User: What surface does the binder cover on this target, a C-type lysozyme inhibitor domain-containing protein from Bordetella?

Target: MFVAAQAPEAPVYLECIVDRPNRKYPFKVTIDEQHQFVTFEDSGSNFVYRLPATFSASTVSFIYERYGSGPAYQISRVDLSVKETFAAVGQTSPGKCSMQKVEKRAF

Starting binder: GVSLAEMDKELKSMSDEQVLESSSYYYIELEPLSDFGYYESVKKQARKILSRLRSLKKRKGGEDRERAEKLIRLFEEILKIAEEQ

Structure prediction before any mutation:
């Protein structure tokens, strides 16, 4: 017994919905704990954003704030609940995520 | 209302290529604001971005024109939603 290397954690693929006051907002996120970032995809536009992320035992947190009015997200690693915060306008919206199902592939 | 001064300042300083490359940043910050009731700020900023994108579409071809057209459709929907309030 010599070197116990922790295997890199494979990326986690989530589909999330947050309940904003006027609509349900869907997005996808790929969580890469090994490299400490997430890849955020807005479902309406399919725009993709690579964002640094903070990992704790129970949460993954990331923020988009290029112009000061973008969202921040906190996703529970325990139950996949999500909280979206737009701090510049004082709004917080709850939501939930689901792990993407892996279908049996013919190829 | 909410201040969009940083978006406005950056938009004025961008080249055409920067606008095409960076409009996704404008989209993700602007699109949600109607969900929170900030219709006038959204309309004002969406019109500025659209004016810039429409001018760019007239001068570009190929993939750049197609990207501009997609961006125009997205910001037109943002504007339409805000105008219907």
């Amino acid at each position: 017994m010599f070197v116990a290397a922790q295997a890199p954690e494979a990326p986690v693929y989530l589909e999330c919905i947050v309940d904003r006051p006027n609509r349900k907002y869907p997005f996808k996120v790929t969580i890469d704990e090994q490299h400490q970032f997430v890849t955020f995809e807005d479902s309406g536009s399919n725009f993709v954003y690579r964002l640094p992320a903070t990992f704790s035992a129970s949460t993954v947190s990331f923020i988009y704030e290029r112009y000061g009015s973008g969202p921040a997200y906190q996703i529970s690693r325990v139950d996949l609940s999500v909280k979206e915060t737009f701090a510049a306008v004082g709004q917080t919206s709850p939501g939930k995520c689901s792990m993407q199902k892996v279908e049996k592939r013919a190829f | 209302g909410v201040s969009l001064a940083e978006m406005d300042k950056e938009l004025k300083s961008m080249s055409d290529e920067q606008v095409l490359e960076s409009s996704s940043y404008y989209y993700i910050e602007l699109e949600p604001l109607s969900d929170f009731g900030y219709y006038e700020s959204v309309k004002k900023q969406a019109r500025k971005i659209l004016s810039r994108l429409r001018s760019l579409k007239k001068r570009k071809g190929g993939e750049d024109r197609e990207r501009a057209e997609k961006l125009i459709r997205l910001f037109e929907e943002i504007l339409k939603i805000a105008e219907e309030q």

Advisor: It covers strands bearing the target's Arg20, Arg23, Phe47, Tyr49 and Phe86, and loops including Tyr64 to Pro71, mainly using its second helix. All structures and outcomes here are computed, with nothing measured in a lab. Substitutions are in the binder, and the residues they contact are the target's.

User: What does the first trial, serine 24 to isoleucine with phenylalanine 36 to isoleucine, do?

Advisor: It ranks worse than the start, our template. The pose changes: position 24 leaves Phe47 and Tyr49 for Phe86 and Val89, while position 36 loses its hold around Arg20 and Phe86.

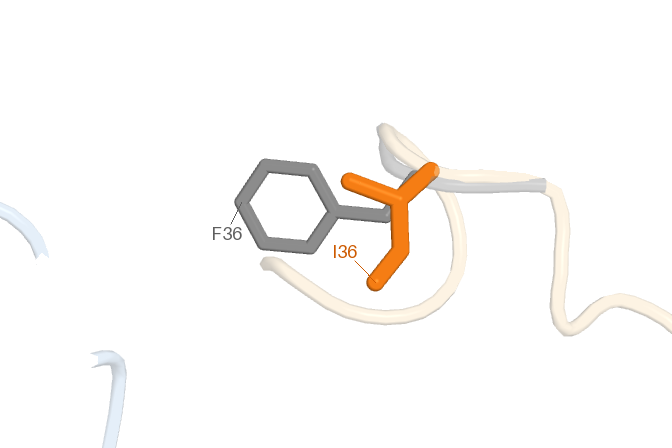
Phenylalanine 36 to isoleucine, overlaid on the variant's pose, with old side chains gray, new ones orange and target residues blue (none close enough here). Each close-up shows one of several predicted models, with close polar atoms joined by dashes; the text follows the consensus of the predictions, so the two can differ.

User: Serine 24 to alanine and glutamate 29 to aspartate?

Advisor: The pair ranks far worse, with no reliable pose. Binder Ser24 lay against Tyr49 and Glu29 hydrogen-bonded to the Arg66 loop; either change could be responsible.

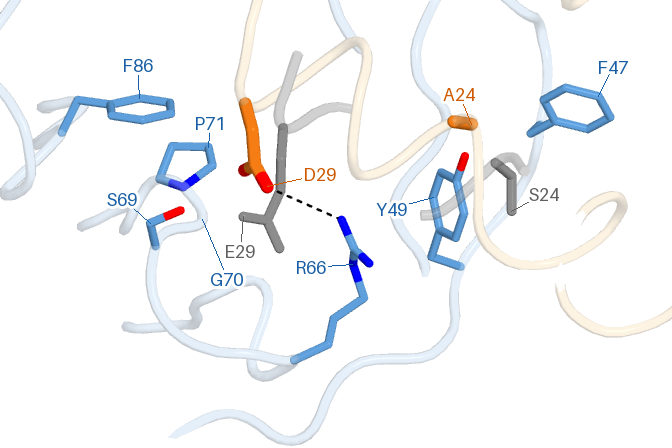
Serine 24 to alanine and glutamate 29 to aspartate, near target Tyr49 and Ser69.

User: Methionine 7 to tyrosine, tyrosine 27 to histidine and phenylalanine 36 to tyrosine?

Advisor: This underperforms heavily in silico. The originals touched Tyr67, Phe47 and Phe86 respectively, but the variant's placement is too uncertain to explain the loss.

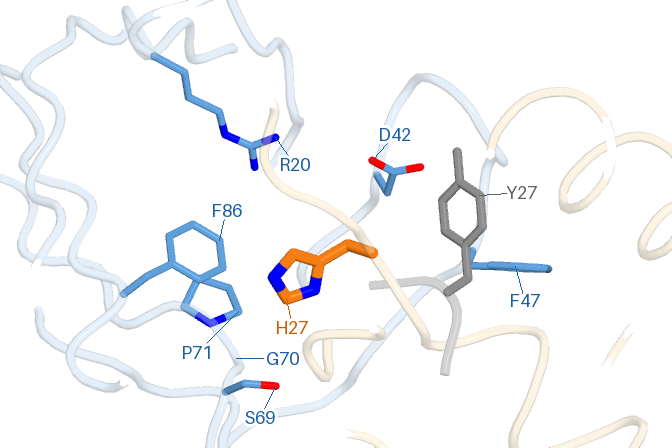
Tyrosine 27 to histidine, overlaid on the template's pose near target Phe47.

User: Tyrosine 27 to leucine, glutamate 31 to leucine and lysine 70 to threonine?

Advisor: Predicted affinity decreases sharply, and the binder docks differently. Position 27 leaves Phe47 for Phe86, position 31 trades salt bridges with Arg20 and Arg23 for the Tyr64 loop, and position 70 loses its hydrogen bond to Ser45's backbone.

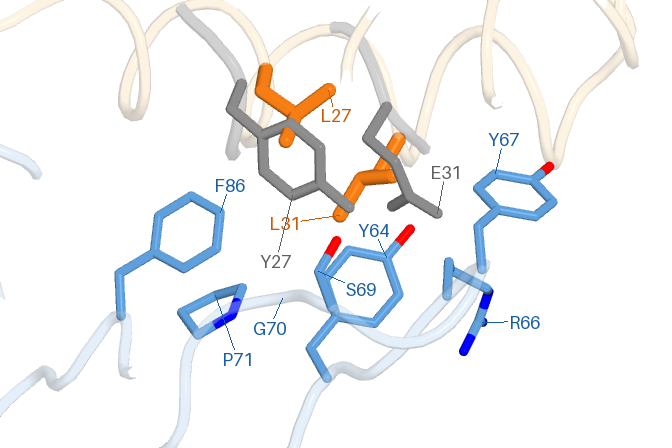
Tyrosine 27 to leucine and glutamate 31 to leucine, overlaid on the variant's pose near target Tyr64 and Phe86.

User: Glutamate 29 to aspartate with proline 32 to alanine?

Advisor: This outperforms the template in silico and replaces it. The shorter aspartate only grazes the loop that glutamate bonded, while alanine keeps Phe86. Removing a proline may steady the helix, though neither substitution is isolated.

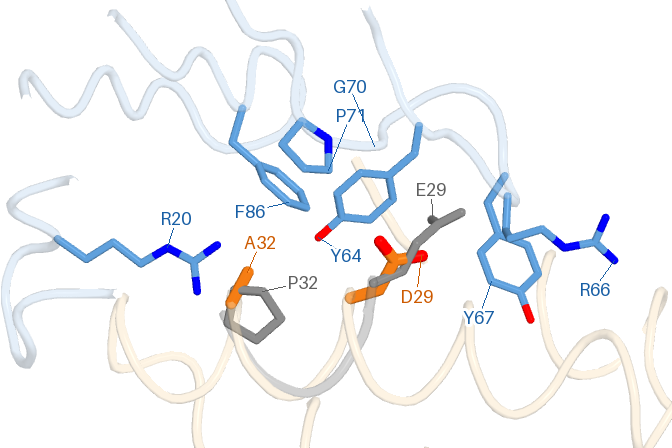
Glutamate 29 to aspartate and proline 32 to alanine, near target Gly70 and Phe86.

User: Glutamate 31 to glutamine and phenylalanine 36 to tyrosine?

Advisor: Predicted affinity increases, so both carry forward. Glutamate paired with Arg23 but sat near the negative Asp42; neutral glutamine hydrogen-bonds to both, and to Arg20. Tyrosine keeps the ring's packing and adds hydrogen bonds to Glu84 and Ser93. Either could help.

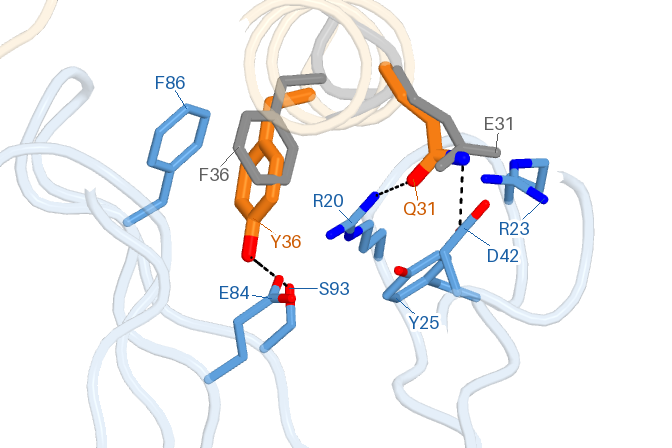
Glutamate 31 to glutamine and phenylalanine 36 to tyrosine, near target Asp42, Glu84 and Ser93.

User: Tyrosine 25 to histidine, tyrosine 26 to histidine and aspartate 35 to methionine?

Advisor: It ranks far worse and has no dependable pose. Binder Tyr26 had no stable contact, so likelier causes are disturbing position 25's packing on Tyr49 and Tyr64, or removing aspartate's salt bridges to Arg20 and Arg23.

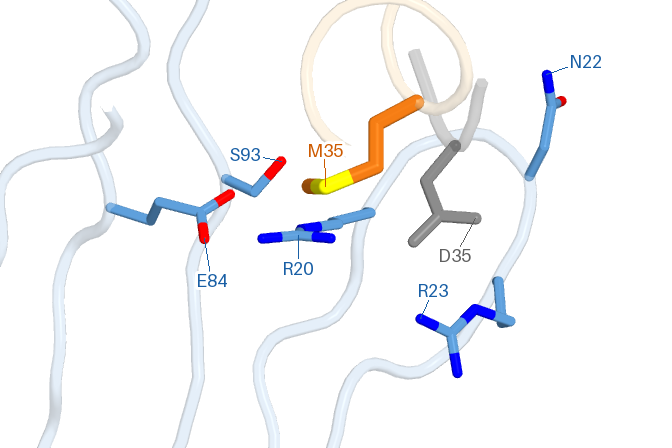
Aspartate 35 to methionine, overlaid on the template's pose near target Arg20 and Arg23.

User: Tyrosine 25 to aspartate and tyrosine 36 to methionine?

Advisor: The variant is predicted to bind worse. Aspartate gains a salt bridge to Arg66 but loses Tyr49, while methionine gives up Arg20, Val89, Glu84 and Ser93. The new charge pair apparently cannot compensate for the missing rings.

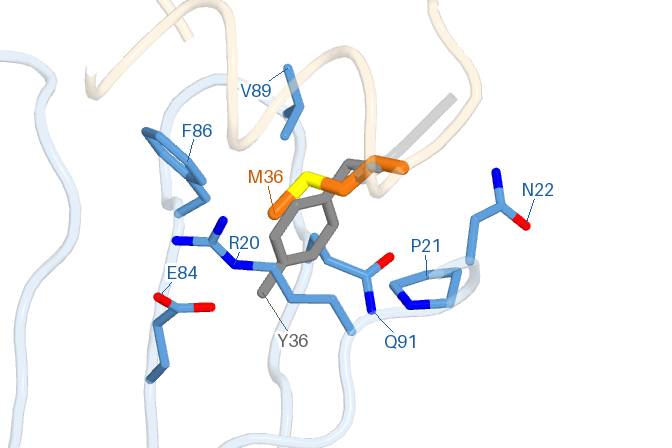
Tyrosine 36 to methionine, near target Arg20, Glu84 and Phe86.

User: Serine 22 to alanine, isoleucine 28 to leucine and isoleucine 78 to leucine?

Advisor: This ranks better and becomes the template. Position 22 exchanges a hydrogen bond to Arg66 for packing on Tyr67, and binder Glu21 now pairs with Arg66. Leucine 28 keeps Asp42, Tyr49 and Tyr64 and also reaches Phe40. Position 78 stays off the interface. The credit cannot be divided.

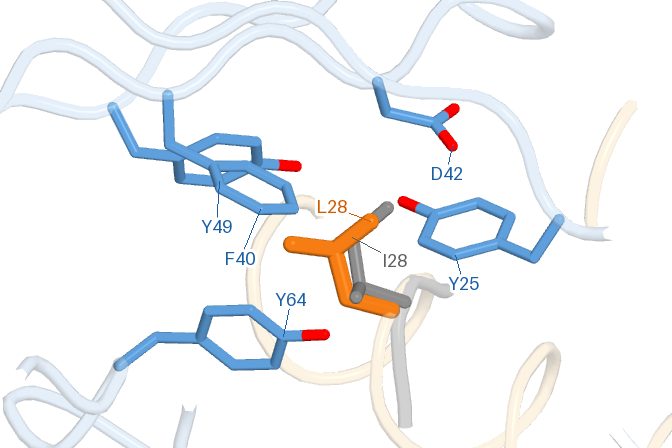
Isoleucine 28 to leucine, near target Phe40, Tyr49 and Tyr64.

User: Alanine 32 to valine, leucine 71 to tyrosine and leucine 74 to aspartate?

Advisor: Predicted affinity decreases. Valine adds Arg20 and tyrosine still meets Phe47, but aspartate loses Ser45 and scarcely reaches Phe47. A charge probably suits that aromatic patch poorly.

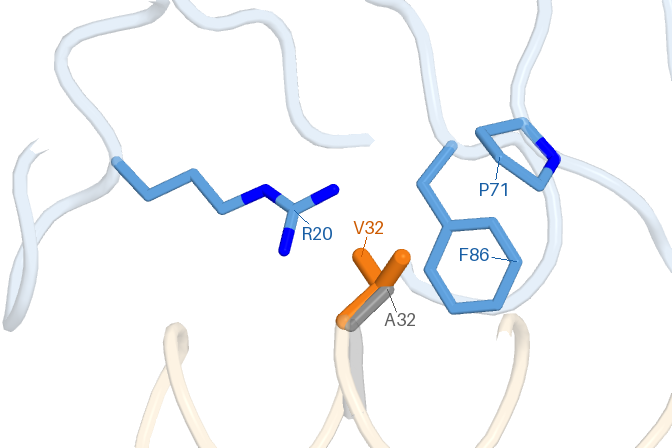
Alanine 32 to valine, near target Arg20, Pro71 and Phe86.

User: Leucine 28 to tyrosine, leucine 33 to threonine and tyrosine 36 to arginine?

Advisor: These underperform badly in silico, leaving no trustworthy pose. Tyrosine may crowd the site by Phe40, threonine offers Phe86 less nonpolar surface, and arginine may repel Arg20.

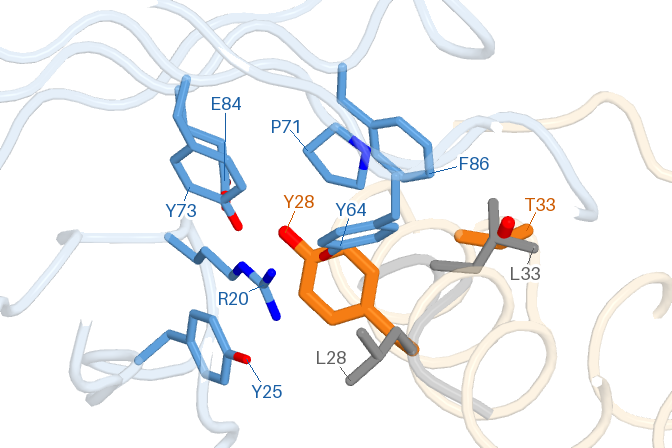
Leucine 28 to tyrosine and leucine 33 to threonine, overlaid on the template's pose near target Tyr64 and Phe86.

User: Leucine 28 to isoleucine and glutamine 31 to tyrosine?

Advisor: That ranks worse. Isoleucine loses Phe40, and tyrosine rests on Arg23 without glutamine's hydrogen bonds to Arg20 and Asp42.

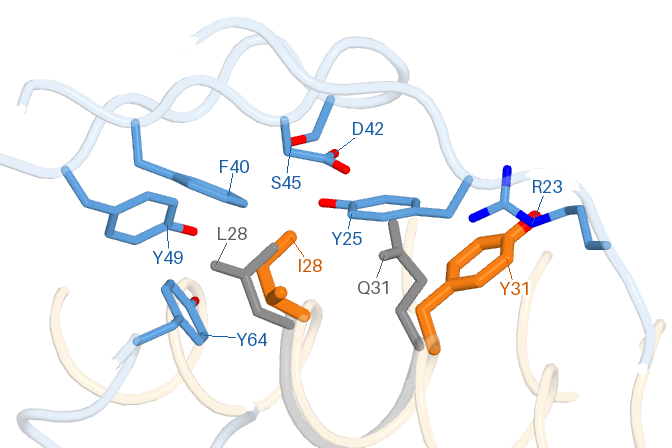
Leucine 28 to isoleucine and glutamine 31 to tyrosine, near target Arg23, Phe40 and Asp42.

User: Serine 3 to proline and leucine 74 to phenylalanine?

Advisor: It ranks about level, so the template stays. Position 3 still just brushes Ser69, and phenylalanine covers Ser45 and Phe47 as leucine did.

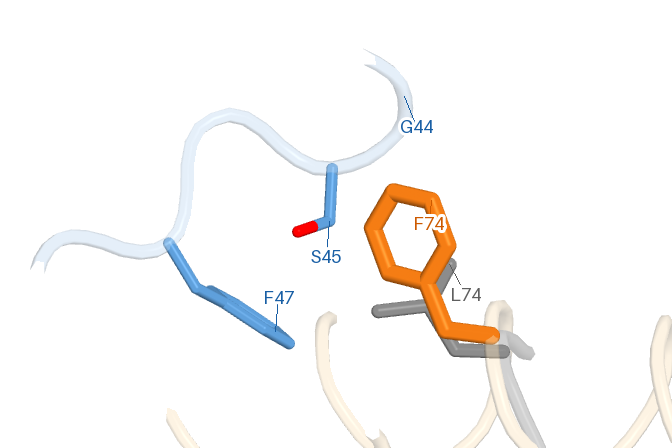
Leucine 74 to phenylalanine, near target Ser45 and Phe47.

User: Methionine 14 to lysine and serine 24 to isoleucine?

Advisor: Predicted affinity is essentially unchanged. Lysine keeps Tyr67, and isoleucine keeps the Phe47 packing and backbone hydrogen bond to Tyr49. This points to position 36 in the first trial, although the template differed.

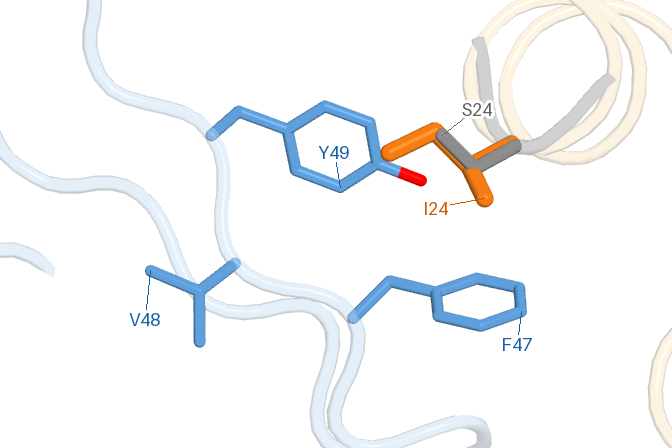
Serine 24 to isoleucine, near target Phe47 and Tyr49.

User: Leucine 28 to alanine and leucine 33 to isoleucine?

Advisor: The pair underperforms in silico. Isoleucine retains Phe86, but alanine touches only Tyr64, probably leaving a gap beside Phe40, Asp42 and Tyr49.

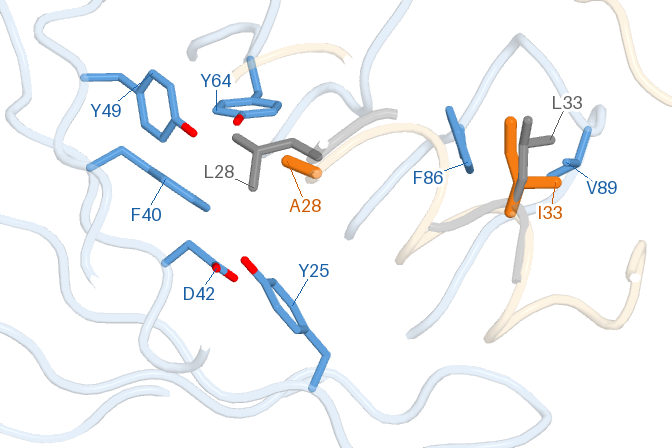
Leucine 28 to alanine and leucine 33 to isoleucine, near target Phe40, Tyr64 and Phe86.

User: Serine 3 to threonine and leucine 33 to phenylalanine?

Advisor: It ranks much the same and is not kept. Threonine skims Ser69 as before; phenylalanine extends from Phe86 to Ala88 and Val89 without evident benefit.

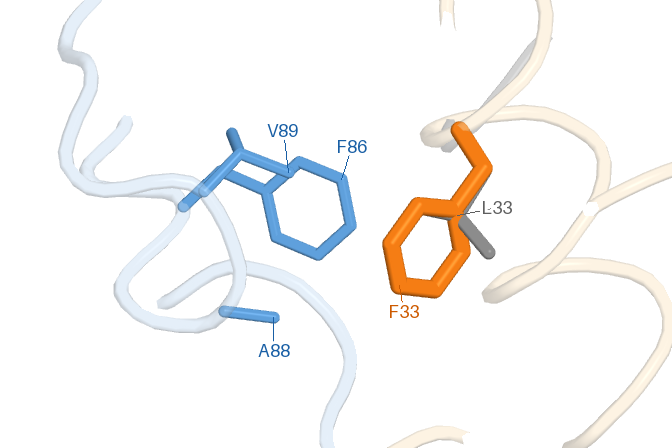
Leucine 33 to phenylalanine, near target Phe86, Ala88 and Val89.

User: Tyrosine 36 to valine and leucine 71 to tyrosine?

Advisor: This is predicted to bind worse. Position 71 keeps Phe47, whereas the short valine loses Arg20, Phe86 and the hydrogen bonds to Glu84 and Ser93, making it the likelier cause.

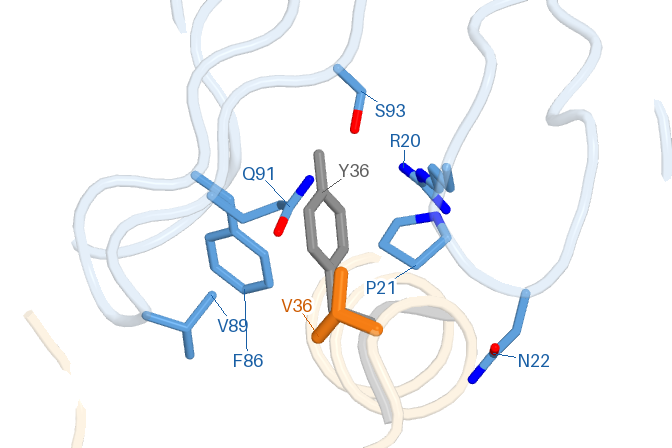
Tyrosine 36 to valine, near target Arg20, Phe86 and Ser93.

User: Leucine 28 to isoleucine and glutamine 31 to glutamate?

Advisor: Predicted affinity holds about steady, and the template remains. Isoleucine again loses Phe40, while glutamate regains the Arg23 salt bridge but sits near Asp42's like charge. Tyrosine 31 therefore probably caused the earlier drop alongside isoleucine 28.

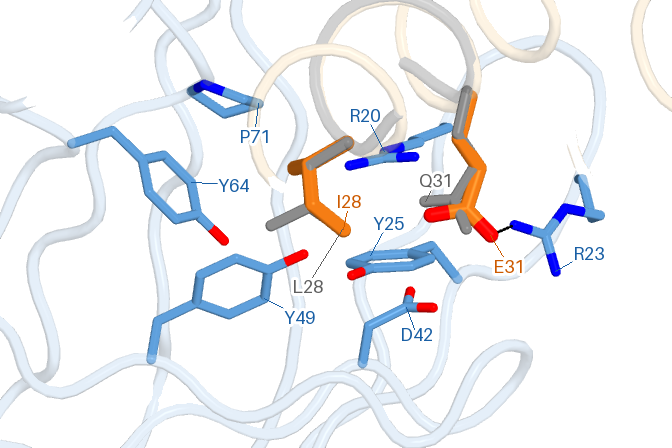
Leucine 28 to isoleucine and glutamine 31 to glutamate, near target Arg23 and Asp42.

User: Which design is best overall, and what does this target want?

Advisor: The template from trial nine, which ranks far better than the start and has a confidently predicted interface: GVSLAEMDKELKSMSDEQVLEASSYYYLDLQALSDYGYYESVKKQARKILSRLRSLKKRKGGEDRERAEKLIRLFEELLKIAEEQ

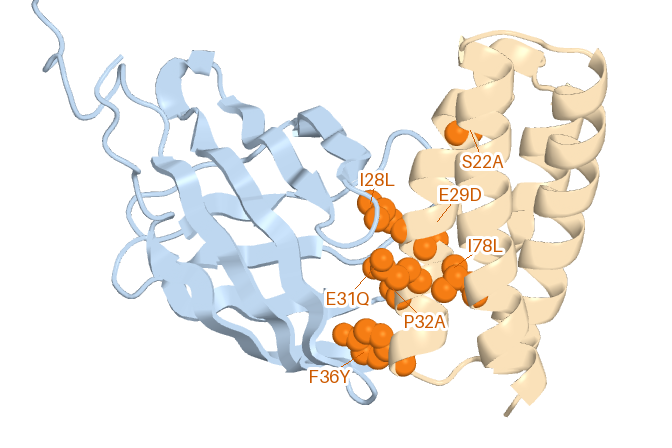
The final complex, target pale blue and binder pale orange, with side chains that differ from the start as orange spheres.

The predictions favor a second helix that combines nonpolar packing with well-placed polar groups. On the binder, they favor tyrosine at 36, packing on target Arg20 and Phe86 and bonding to Glu84 and Ser93; leucine or isoleucine at 28, against Tyr49 and Tyr64; and glutamine or glutamate at 31 with aspartate at 35, facing the arginines.

The best design also keeps tyrosines at 25 and 27, aspartate at 29 and alanines at 22 and 32. Positions 33 and 74 accept leucine or phenylalanine against target Phe86 and Phe47 respectively, and 3 and 14 look tolerant.

Since substitutions came in groups, the cautions are inferences: avoid losing the ring at 36, alanine or tyrosine at 28, bulky hydrophobic residues at 31, removing the charge at 35, and adding one at 74.